The target is a bacterial protein annotated as an antibiotic biosynthesis monooxygenase.

Target sequence: MPAPALAPLPEPPYVAVVFTSLRAAVDPEGYAAAAAAMDGLAAGQPGYLAHEGVRDPATGLGITVSYWRTEADARAWKAVADHRGAQRLGSERWYADYRVVVAEVTRAYRSGPRPPSEPDPGSEPST

Its site combines an alanine-rich helix, the loop and strand that follow it, and the proline-rich N-terminal segment. The binder is a nanobody, numbered sequentially along its chain rather than by an antibody scheme.

Starting nanobody: EVQLVESGGGVVQPGGSLRLSCVASRIDVEYESMAWYRQTPGNQRDWLATITDEGVKVYADSVKGRFTVSRDNAKNTVYLQMNSLRPEDTALYYCRDLRLGYWGQGTLVTVSS

Folding the sequences together gives this model.
Amino acid sequence: MPAPALAPLPEPPYVAVVFTSLRAAVDPEGYAAAAAAMDGLAAGQPGYLAHEGVRDPATGLGITVSYWRTEADARAWKAVADHRGAQRLGSERWYADYRVVVAEVTRAYRSGPRPPSEPDPGSEPST
Amino acid sequence: EVQLVESGGGVVQPGGSLRLSCVASRIDVEYESMAWYRQTPGNQRDWLATITDEGVKVYADSVKGRFTVSRDNAKNTVYLQMNSLRPEDTALYYCRDLRLGYWGQGTLVTVSS
Repeated sequence: MPAPALAPLPEPPYVAVVFTSLRAAVDPEGYAAAAAAMDGLAAGQPGYLAHEGVRDPATGLGITVSYWRTEADARAWKAVADHRGAQRLGSERWYADYRVVVAEVTRAYRSGPRPPSEPDPGSEPST
Repeated sequence: EVQLVESGGGVVQPGGSLRLSCVASRIDVEYESMAWYRQTPGNQRDWLATITDEGVKVYADSVKGRFTVSRDNAKNTVYLQMNSLRPEDTALYYCRDLRLGYWGQGTLVTVSS
């Protein structure tokens, strides 16, 4: 797999929604399709900034963080997702367990600009 | 920096076809989930189609059966094949890497008689 890149984020404040889940071993193709559609819908919503996540194939543990301009934007997305029924069906089919945490981001840091093909020798985060 | 450049838009008659291209730099589209959107003036960008890093293809109901998303890993390009075009498909079309959130400047599709 190629090395992932990190999406840029604006200066705080903004909202992070952390979805932590344990996959059930049921209908992986159906899950993949449902997740892909939901990811596409989320990325088109007002206030969407970015998302990132990983899922450990050995344990089924997944952590996804989505970033939203405001909590109202994140709540509006939740209403869209609930209307589509994906979360309700997903919680019964896709996941053995899951948790959602909504947090306001007050500070954020990133390493310095990535040079082409050479390692960065320890840049400090900017504010 | 990651750059996405859409092309292939133009003017076409109703019922016609167009193939849009999205060329990526500094990422490999083979290992990304990539999506297409469209936007008309005064409206939000509407999601149309996604091709995942595992090759799963999904479509919005409004375009299912008419549009097909695909990619060519050797050219680092994602395509949107649009068939049976209608006047309501007139919009600015964008591709996006769902993980990174970058947008290109879009390519205009006009469907008119």

Every structure and every verdict on binding here comes from computation, not experiment.

At the outset, the nanobody's framework residues Tyr37 and Trp47 and its CDR2 residue Val58 cover the target helix from Ala33 to Gly44, while framework Gln44 rests on the target's Pro46. CDR1 reaches the target's N-terminus, and CDR3 meets both that segment and the end of the helix. Each mutant is made from the incumbent, the best design so far, and its swaps are carried forward only if it improves on that design. Swapped residues always belong to the nanobody, and the residues they touch to the target.

The first mutant changes Arg99 to Ser and Tyr102 to Phe, both in CDR3. Arg99 lies against Pro4 and hydrogen-bonds to the backbone of Ala5, while Tyr102 has no consistent partner. The pair is predicted to destabilize the complex severely, and no reliable binding geometry emerges. Serine is probably too short to reproduce arginine's bond, though the two swaps are not separated here.

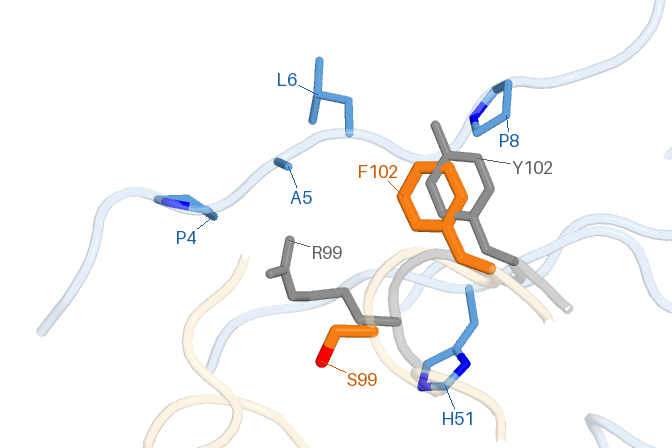
Arg99 to Ser and Tyr102 to Phe are overlaid on the incumbent's pose near Pro4, Ala5 and Pro8, with old side chains gray, new ones orange and target residues blue. The close-ups each come from a single predicted structure, whose polar contacts are dashed; the text goes by what most predictions agree on, which may be fewer bonds.

Next, Tyr31 to Asn in CDR1 is paired with Thr52 to Val in CDR2. The tyrosine rests on Pro2, and the threonine just grazes Ala36. By the model, this mutant is less likely to bind, and its placement becomes uncertain. It gives up an aromatic ring against proline and a hydroxyl at the edge of the interface, and either loss could matter.

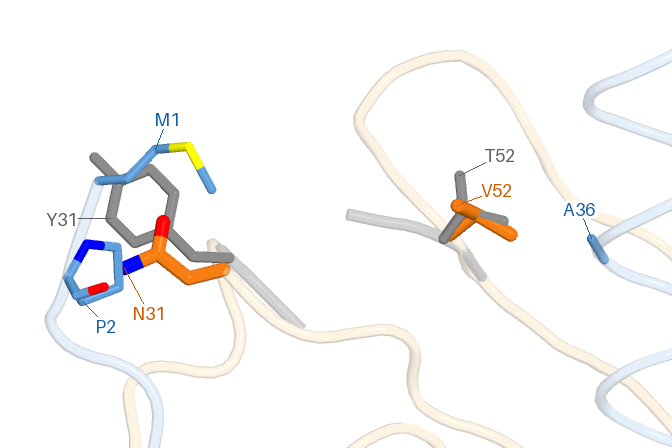
Tyr31 to Asn and Thr52 to Val are overlaid on the incumbent's pose beside Met1, Pro2 and Ala36.

Within CDR3, a mutant takes Leu98 to Ile and Gly101 to Tyr. Leu98 only brushes Gly40, Ala43, Tyr48 and His51, and Gly101 holds no lasting contact. Together the swaps are expected to help, and this becomes the incumbent. Ile98 sits against Asp39, Ala43 and His51, with a backbone hydrogen bond to Tyr48. Tyr101 lies on Leu49 and bonds to it backbone to backbone, and Arg99 now pairs similarly with His51. CDR3 appears better seated along the target strand, although neither swap can claim the gain alone.

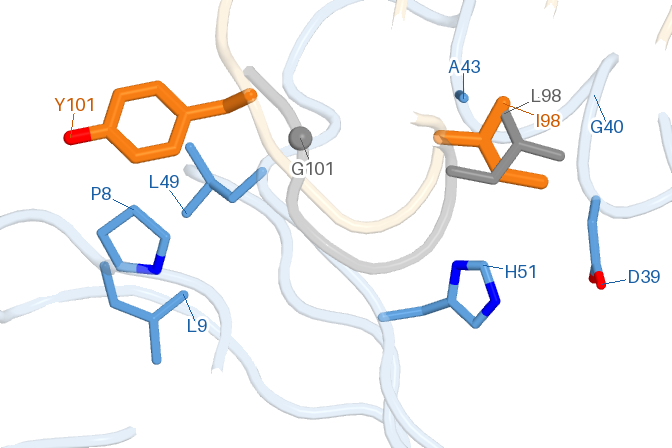
Leu98 to Ile and Gly101 to Tyr are shown with Asp39, Ala43, Leu49 and His51.

Arg99 to Tyr is tried alone, at a residue now bonded to the backbones of both Ala5 and His51. The swap is expected to hurt badly, and the model finds no dependable pose. Tyrosine has the same backbone groups as arginine, so the likely loss is the long, flexible, positively charged side chain that reaches Ala5.

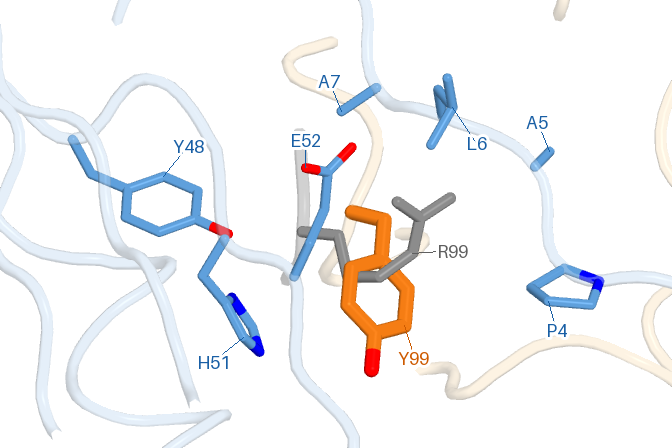
Arg99 to Tyr is shown among Ala5, Tyr48, His51 and Glu52.

Tyr31 to Gly and Arg99 to Asp then replace the ring on Pro2 and the link between Ala5 and His51. This mutant is far less likely to bind, by the model, and cannot be placed with confidence. Aspartate is short, opposite in charge and unable to donate to a backbone carbonyl, which may be explanation enough, whatever glycine adds.

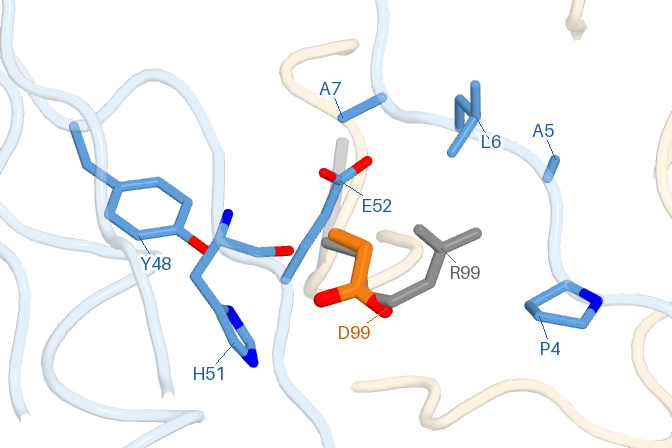
Arg99 to Asp is overlaid on the incumbent's pose near Ala5, His51 and Glu52.

Another mutant joins Thr52 to Gly with Ile98 to Leu. Thr52 is at the fringe of Ala36, whereas Ile98 nestles against Asp39, Ala43 and His51. A large destabilization is predicted, with no trustworthy pose. Since the starting design docks with Leu98, suspicion falls on position 52, though its faint contact does not explain so large an effect.

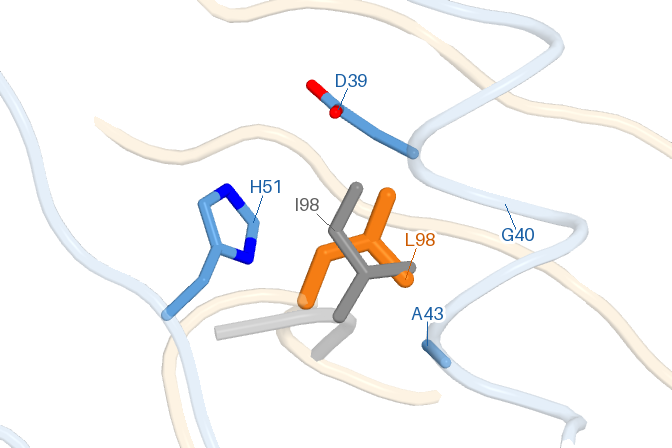
Ile98 to Leu is shown with Asp39, Gly40, Ala43 and His51.

Tyr31 to Asn returns, this time with Val56 to Ile in CDR2. Tyr31 lies on Pro2, and Val56 skims Ala32 and Ala33. Predicted stability is about unchanged. Asn31 has no steady partner, and Ile56 skims the same alanines. The Pro2 contact thus seems dispensable in this incumbent, which points tentatively to Thr52 to Val as the trouble in the earlier pairing.

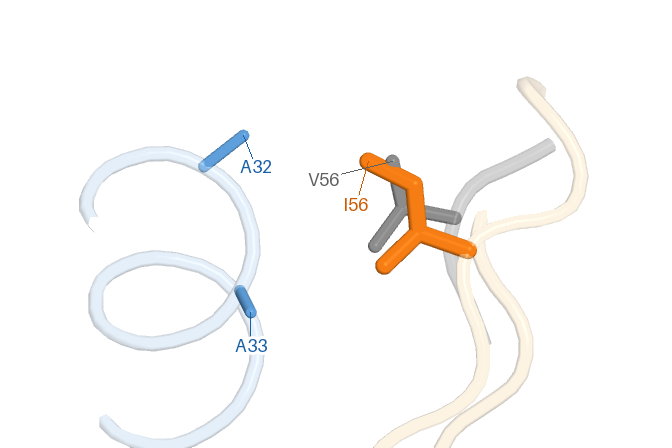
Val56 to Ile is shown beside Ala32 and Ala33.

Ile98 to Thr and Arg99 to Gln alter neighbors in CDR3, one set against Asp39, Ala43 and His51, the other bonded to Ala5 and His51. The model expects them to hurt greatly and settles on no convincing arrangement. Threonine offers less nonpolar surface than isoleucine, and glutamine lacks arginine's reach and charge, so both may contribute.

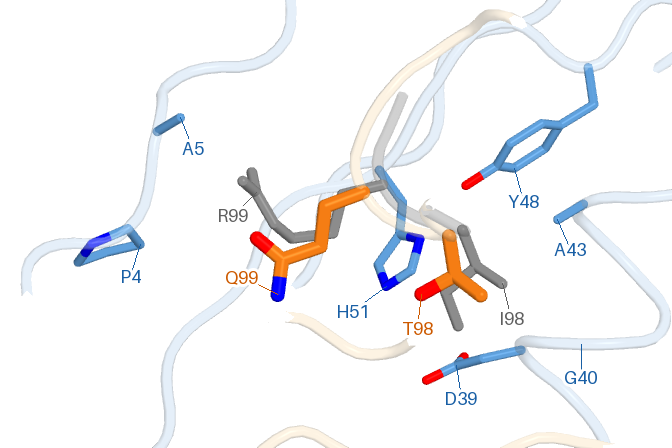
Ile98 to Thr and Arg99 to Gln are overlaid on the incumbent's pose near Ala5, Asp39, Ala43 and His51.

In CDR1, Tyr31 to Thr accompanies Glu32 to Met. Of the old residues, only the tyrosine keeps a contact, with Pro2. The mutant is about as likely to bind as the incumbent, by the model. Thr31 still rests on Pro2 and Met32 finds no partner, suggesting that this edge of the interface asks little of its side chains.

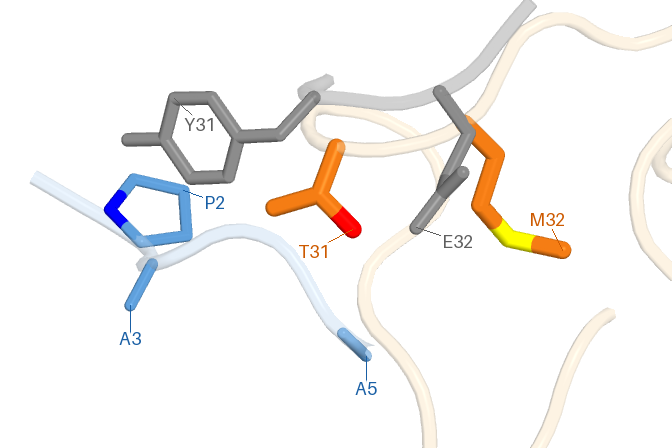
Tyr31 to Thr and Glu32 to Met are shown near Pro2, Ala3 and Ala5.

Arg26 to Asn in CDR1 comes with Arg96 to Met in CDR3. Arg26 glances off Glu118, while Arg96 lies on Ala43 and hydrogen-bonds to its backbone. The pair is expected neither to help nor to hurt. Asn26 loses touch with the target, and Met96 keeps the packing without the bond. The pose shifts, with Tyr101 gaining contact with Tyr48 and Ile98 leaving Ala43. At position 96, a long aliphatic stem may matter more than a charged tip.

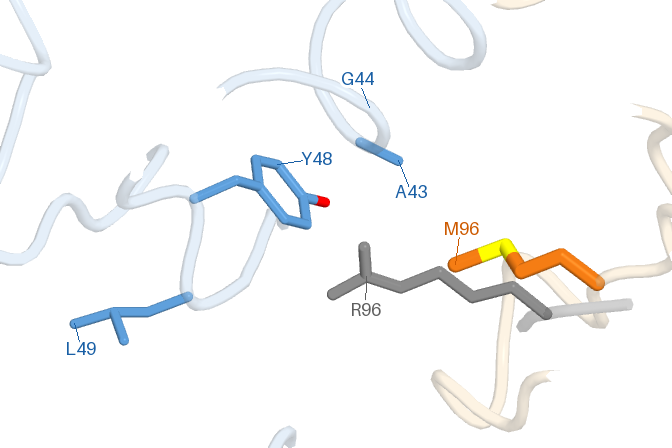
Arg96 to Met is shown with Ala43, Gly44, Tyr48 and Leu49.

Glu32 to Tyr is combined with Ile98 to Leu, replacing one residue with no regular partner and one that meets Asp39, Ala43 and His51. Little change in stability is predicted. Tyr32 lightly touches Ala3, Pro4 and Ala5. Leu98 fits against Asp39, Gly40 and Ala43, with backbone bonds to Tyr48 and His51. Either isomer apparently suits this spot, adding to the suspicion that Thr52 to Gly caused the earlier loss.

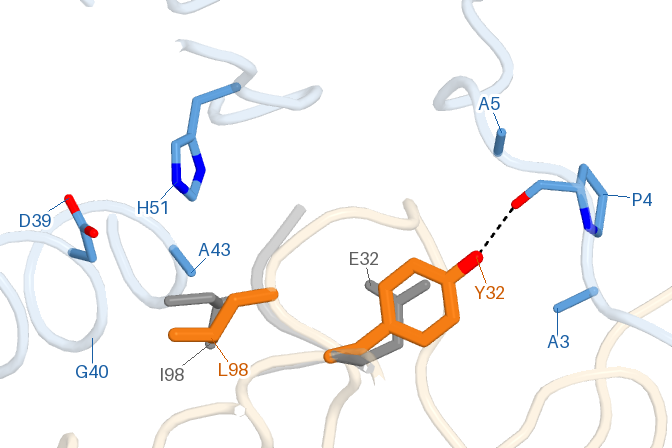
Glu32 to Tyr and Ile98 to Leu are shown with Ala3, Pro4, Ala5, Asp39 and Ala43.

Val58 to Arg and Arg99 to Thr act on separate patches, the valine covering Ala33, Ala36 and Ala37 and the arginine tying Ala5 to His51. Binding becomes much less likely in the model, which yields no firm pose. A large charged group seems ill suited to a face of alanine methyls, but losing Arg99 could account for the result by itself.

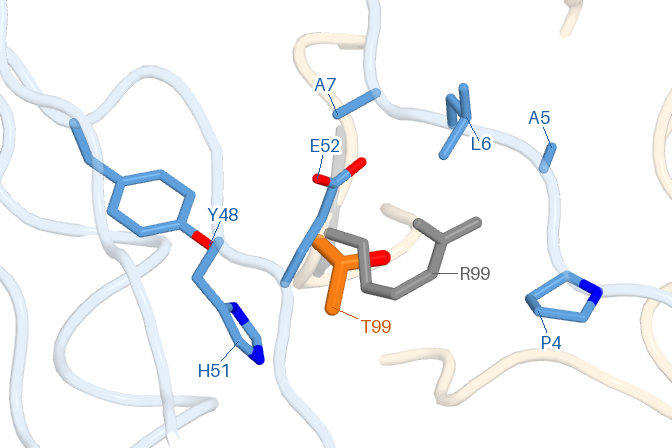
Arg99 to Thr is overlaid on the incumbent's pose near Ala5, His51 and Glu52.

The next swaps are Arg96 to Val and Ile98 to Tyr. Both old residues bear on Ala43, and Ile98 also on Asp39 and His51. The mutant is predicted to destabilize the complex sharply, leaving its geometry unresolved. Valine may be too short at one position, or tyrosine too bulky for the space beside the helix at the other.

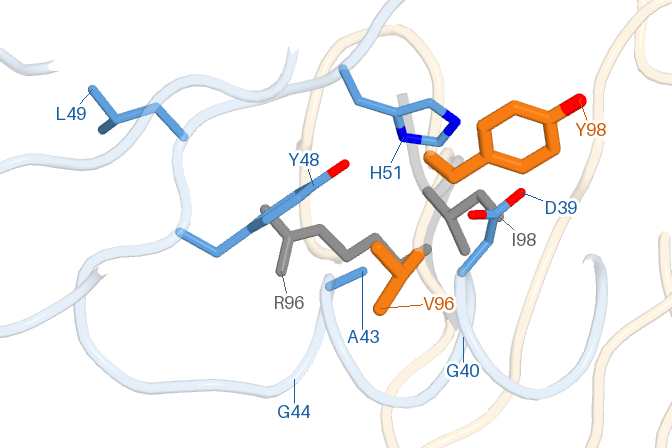
Arg96 to Val and Ile98 to Tyr are overlaid on the incumbent's pose near Asp39, Ala43, Tyr48 and His51.

Tyr101 to Pro, made alone, replaces a residue that lies on Leu49 and shares a backbone hydrogen bond with it. The swap is predicted to stabilize the complex, giving a new incumbent. Pro101 rests on Pro8 instead, and neighboring Tyr102 also meets Pro8. Proline has no backbone NH to donate, but its ring restricts the chain and offers a compact nonpolar face, which plausibly outweighs the lost contacts.

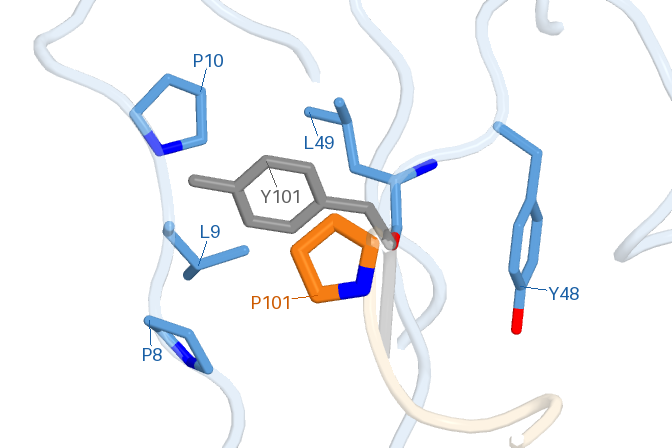
Tyr101 to Pro is shown with Pro8, Tyr48 and Leu49.

Arg96 to Lys is now paired with Tyr102 to Phe. Here Arg96 bonds to the Ala43 backbone and leans on Tyr48, and Tyr102 lies on Pro8. By the model the mutant is more likely to bind, and it takes over as the incumbent. Lys96 lies against Ala43 and Tyr48 without the hydrogen bond, while Phe102 stays on Pro8. Both swaps trim polar groups and preserve nonpolar contact, which may suit these surfaces, but their shares of the gain are unknown.

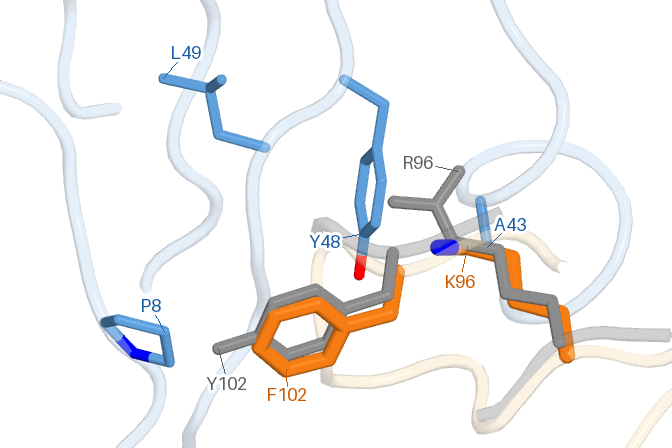
Arg96 to Lys and Tyr102 to Phe are shown with Pro8, Ala43 and Tyr48.

Thr50 to Ser removes a methyl group from a CDR2 residue in marginal contact with Ala36 and Gly40. The expected effect is negligible. Ser50 keeps the same light contacts, so the methyl probably contributes little.

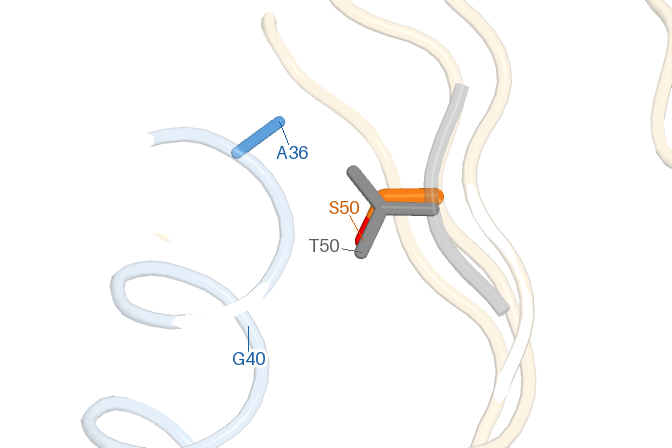
Thr50 to Ser is shown beside Ala36 and Gly40.

Ile98 to Leu and Pro101 to Gly revisit the residues resting on Asp39 and Ala43 and on Pro8, respectively. The combination is expected to hurt considerably. Leu98 keeps the packing and adds a backbone bond to His51, and Lys96 gains a bond to the Ala43 backbone, but Gly101 leaves Pro8 and only grazes Leu49. As leucine was tolerated before, the likelier cause is the loss of proline's rigidity and packing, for which the extra hydrogen bonds do not compensate.

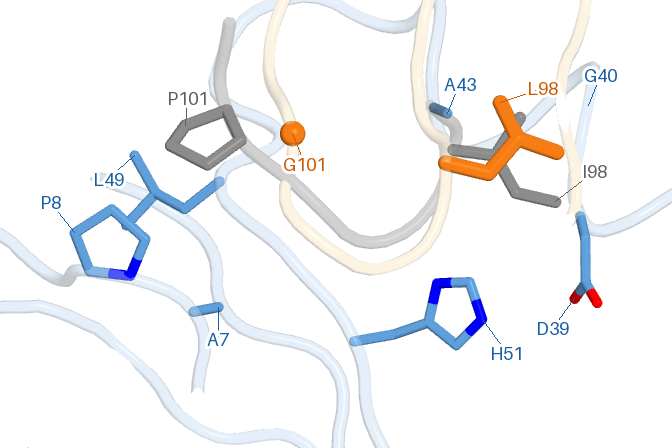
Ile98 to Leu and Pro101 to Gly are shown with Pro8, Asp39, Ala43 and Leu49.

Arg99 to Trp, as a single swap, replaces a residue that bonds to the Ala5 and His51 backbones and also lies against His51. The model predicts strong destabilization and offers no credible pose. Like tyrosine, tryptophan supplies bulk, but presumably cannot match the reach, charge and hydrogen-bond donors of arginine.

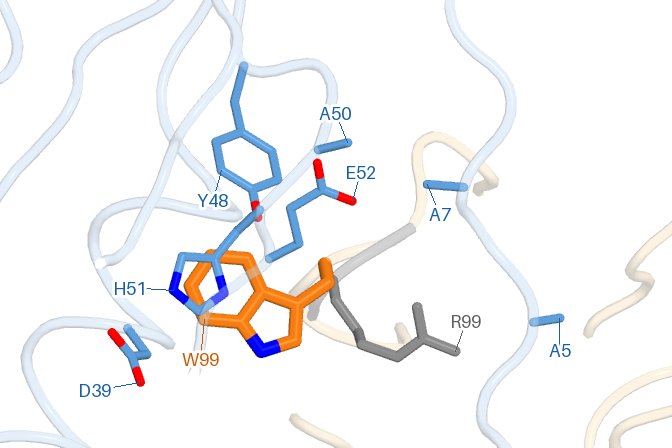
Arg99 to Trp is overlaid on the incumbent's pose near Ala5, Tyr48, His51 and Glu52.

The best design overall carries Arg96 to Lys, Leu98 to Ile, Gly101 to Pro (by way of Tyr) and Tyr102 to Phe, all in CDR3. It has a confidently modelled interface and is predicted to be far more likely to bind than the starting nanobody.

Final nanobody: EVQLVESGGGVVQPGGSLRLSCVASRIDVEYESMAWYRQTPGNQRDWLATITDEGVKVYADSVKGRFTVSRDNAKNTVYLQMNSLRPEDTALYYCKDIRLPFWGQGTLVTVSS

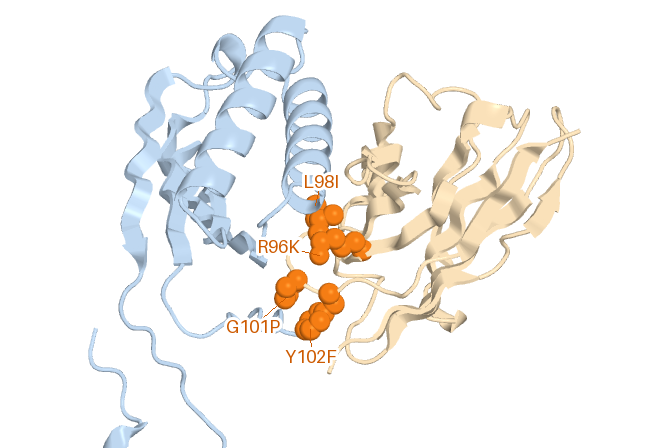
The whole final complex is shown with the target pale blue, the nanobody pale orange and the side chains that differ from the start as orange spheres.

Against this target, the predictions favor a CDR3 that joins the helix, the strand and the N-terminal segment. Nanobody Arg99, linking the target's Ala5 and His51, is the clearest requirement, since every mutant lacking it fares far worse. Position 98 suits isoleucine or leucine against the target's Asp39 and Ala43, with its backbone bonded to Tyr48. Position 96 accepts a long, unbranched side chain over the target's Ala43, with lysine in the best design. Proline is favored at 101, beside an aromatic ring at 102, both on the target's Pro8.

The nanobody's Tyr37, Trp47 and Val58 cover the small side chains of the helix from start to finish, though none is tested alone. Positions 26, 31, 32, 50 and 56 look tolerant of at least some swaps. The predictions argue against replacing Arg99 and, less directly because the swaps came in pairs, against returning glycine to 101, disturbing Thr52, or placing polar or bulky residues at 98.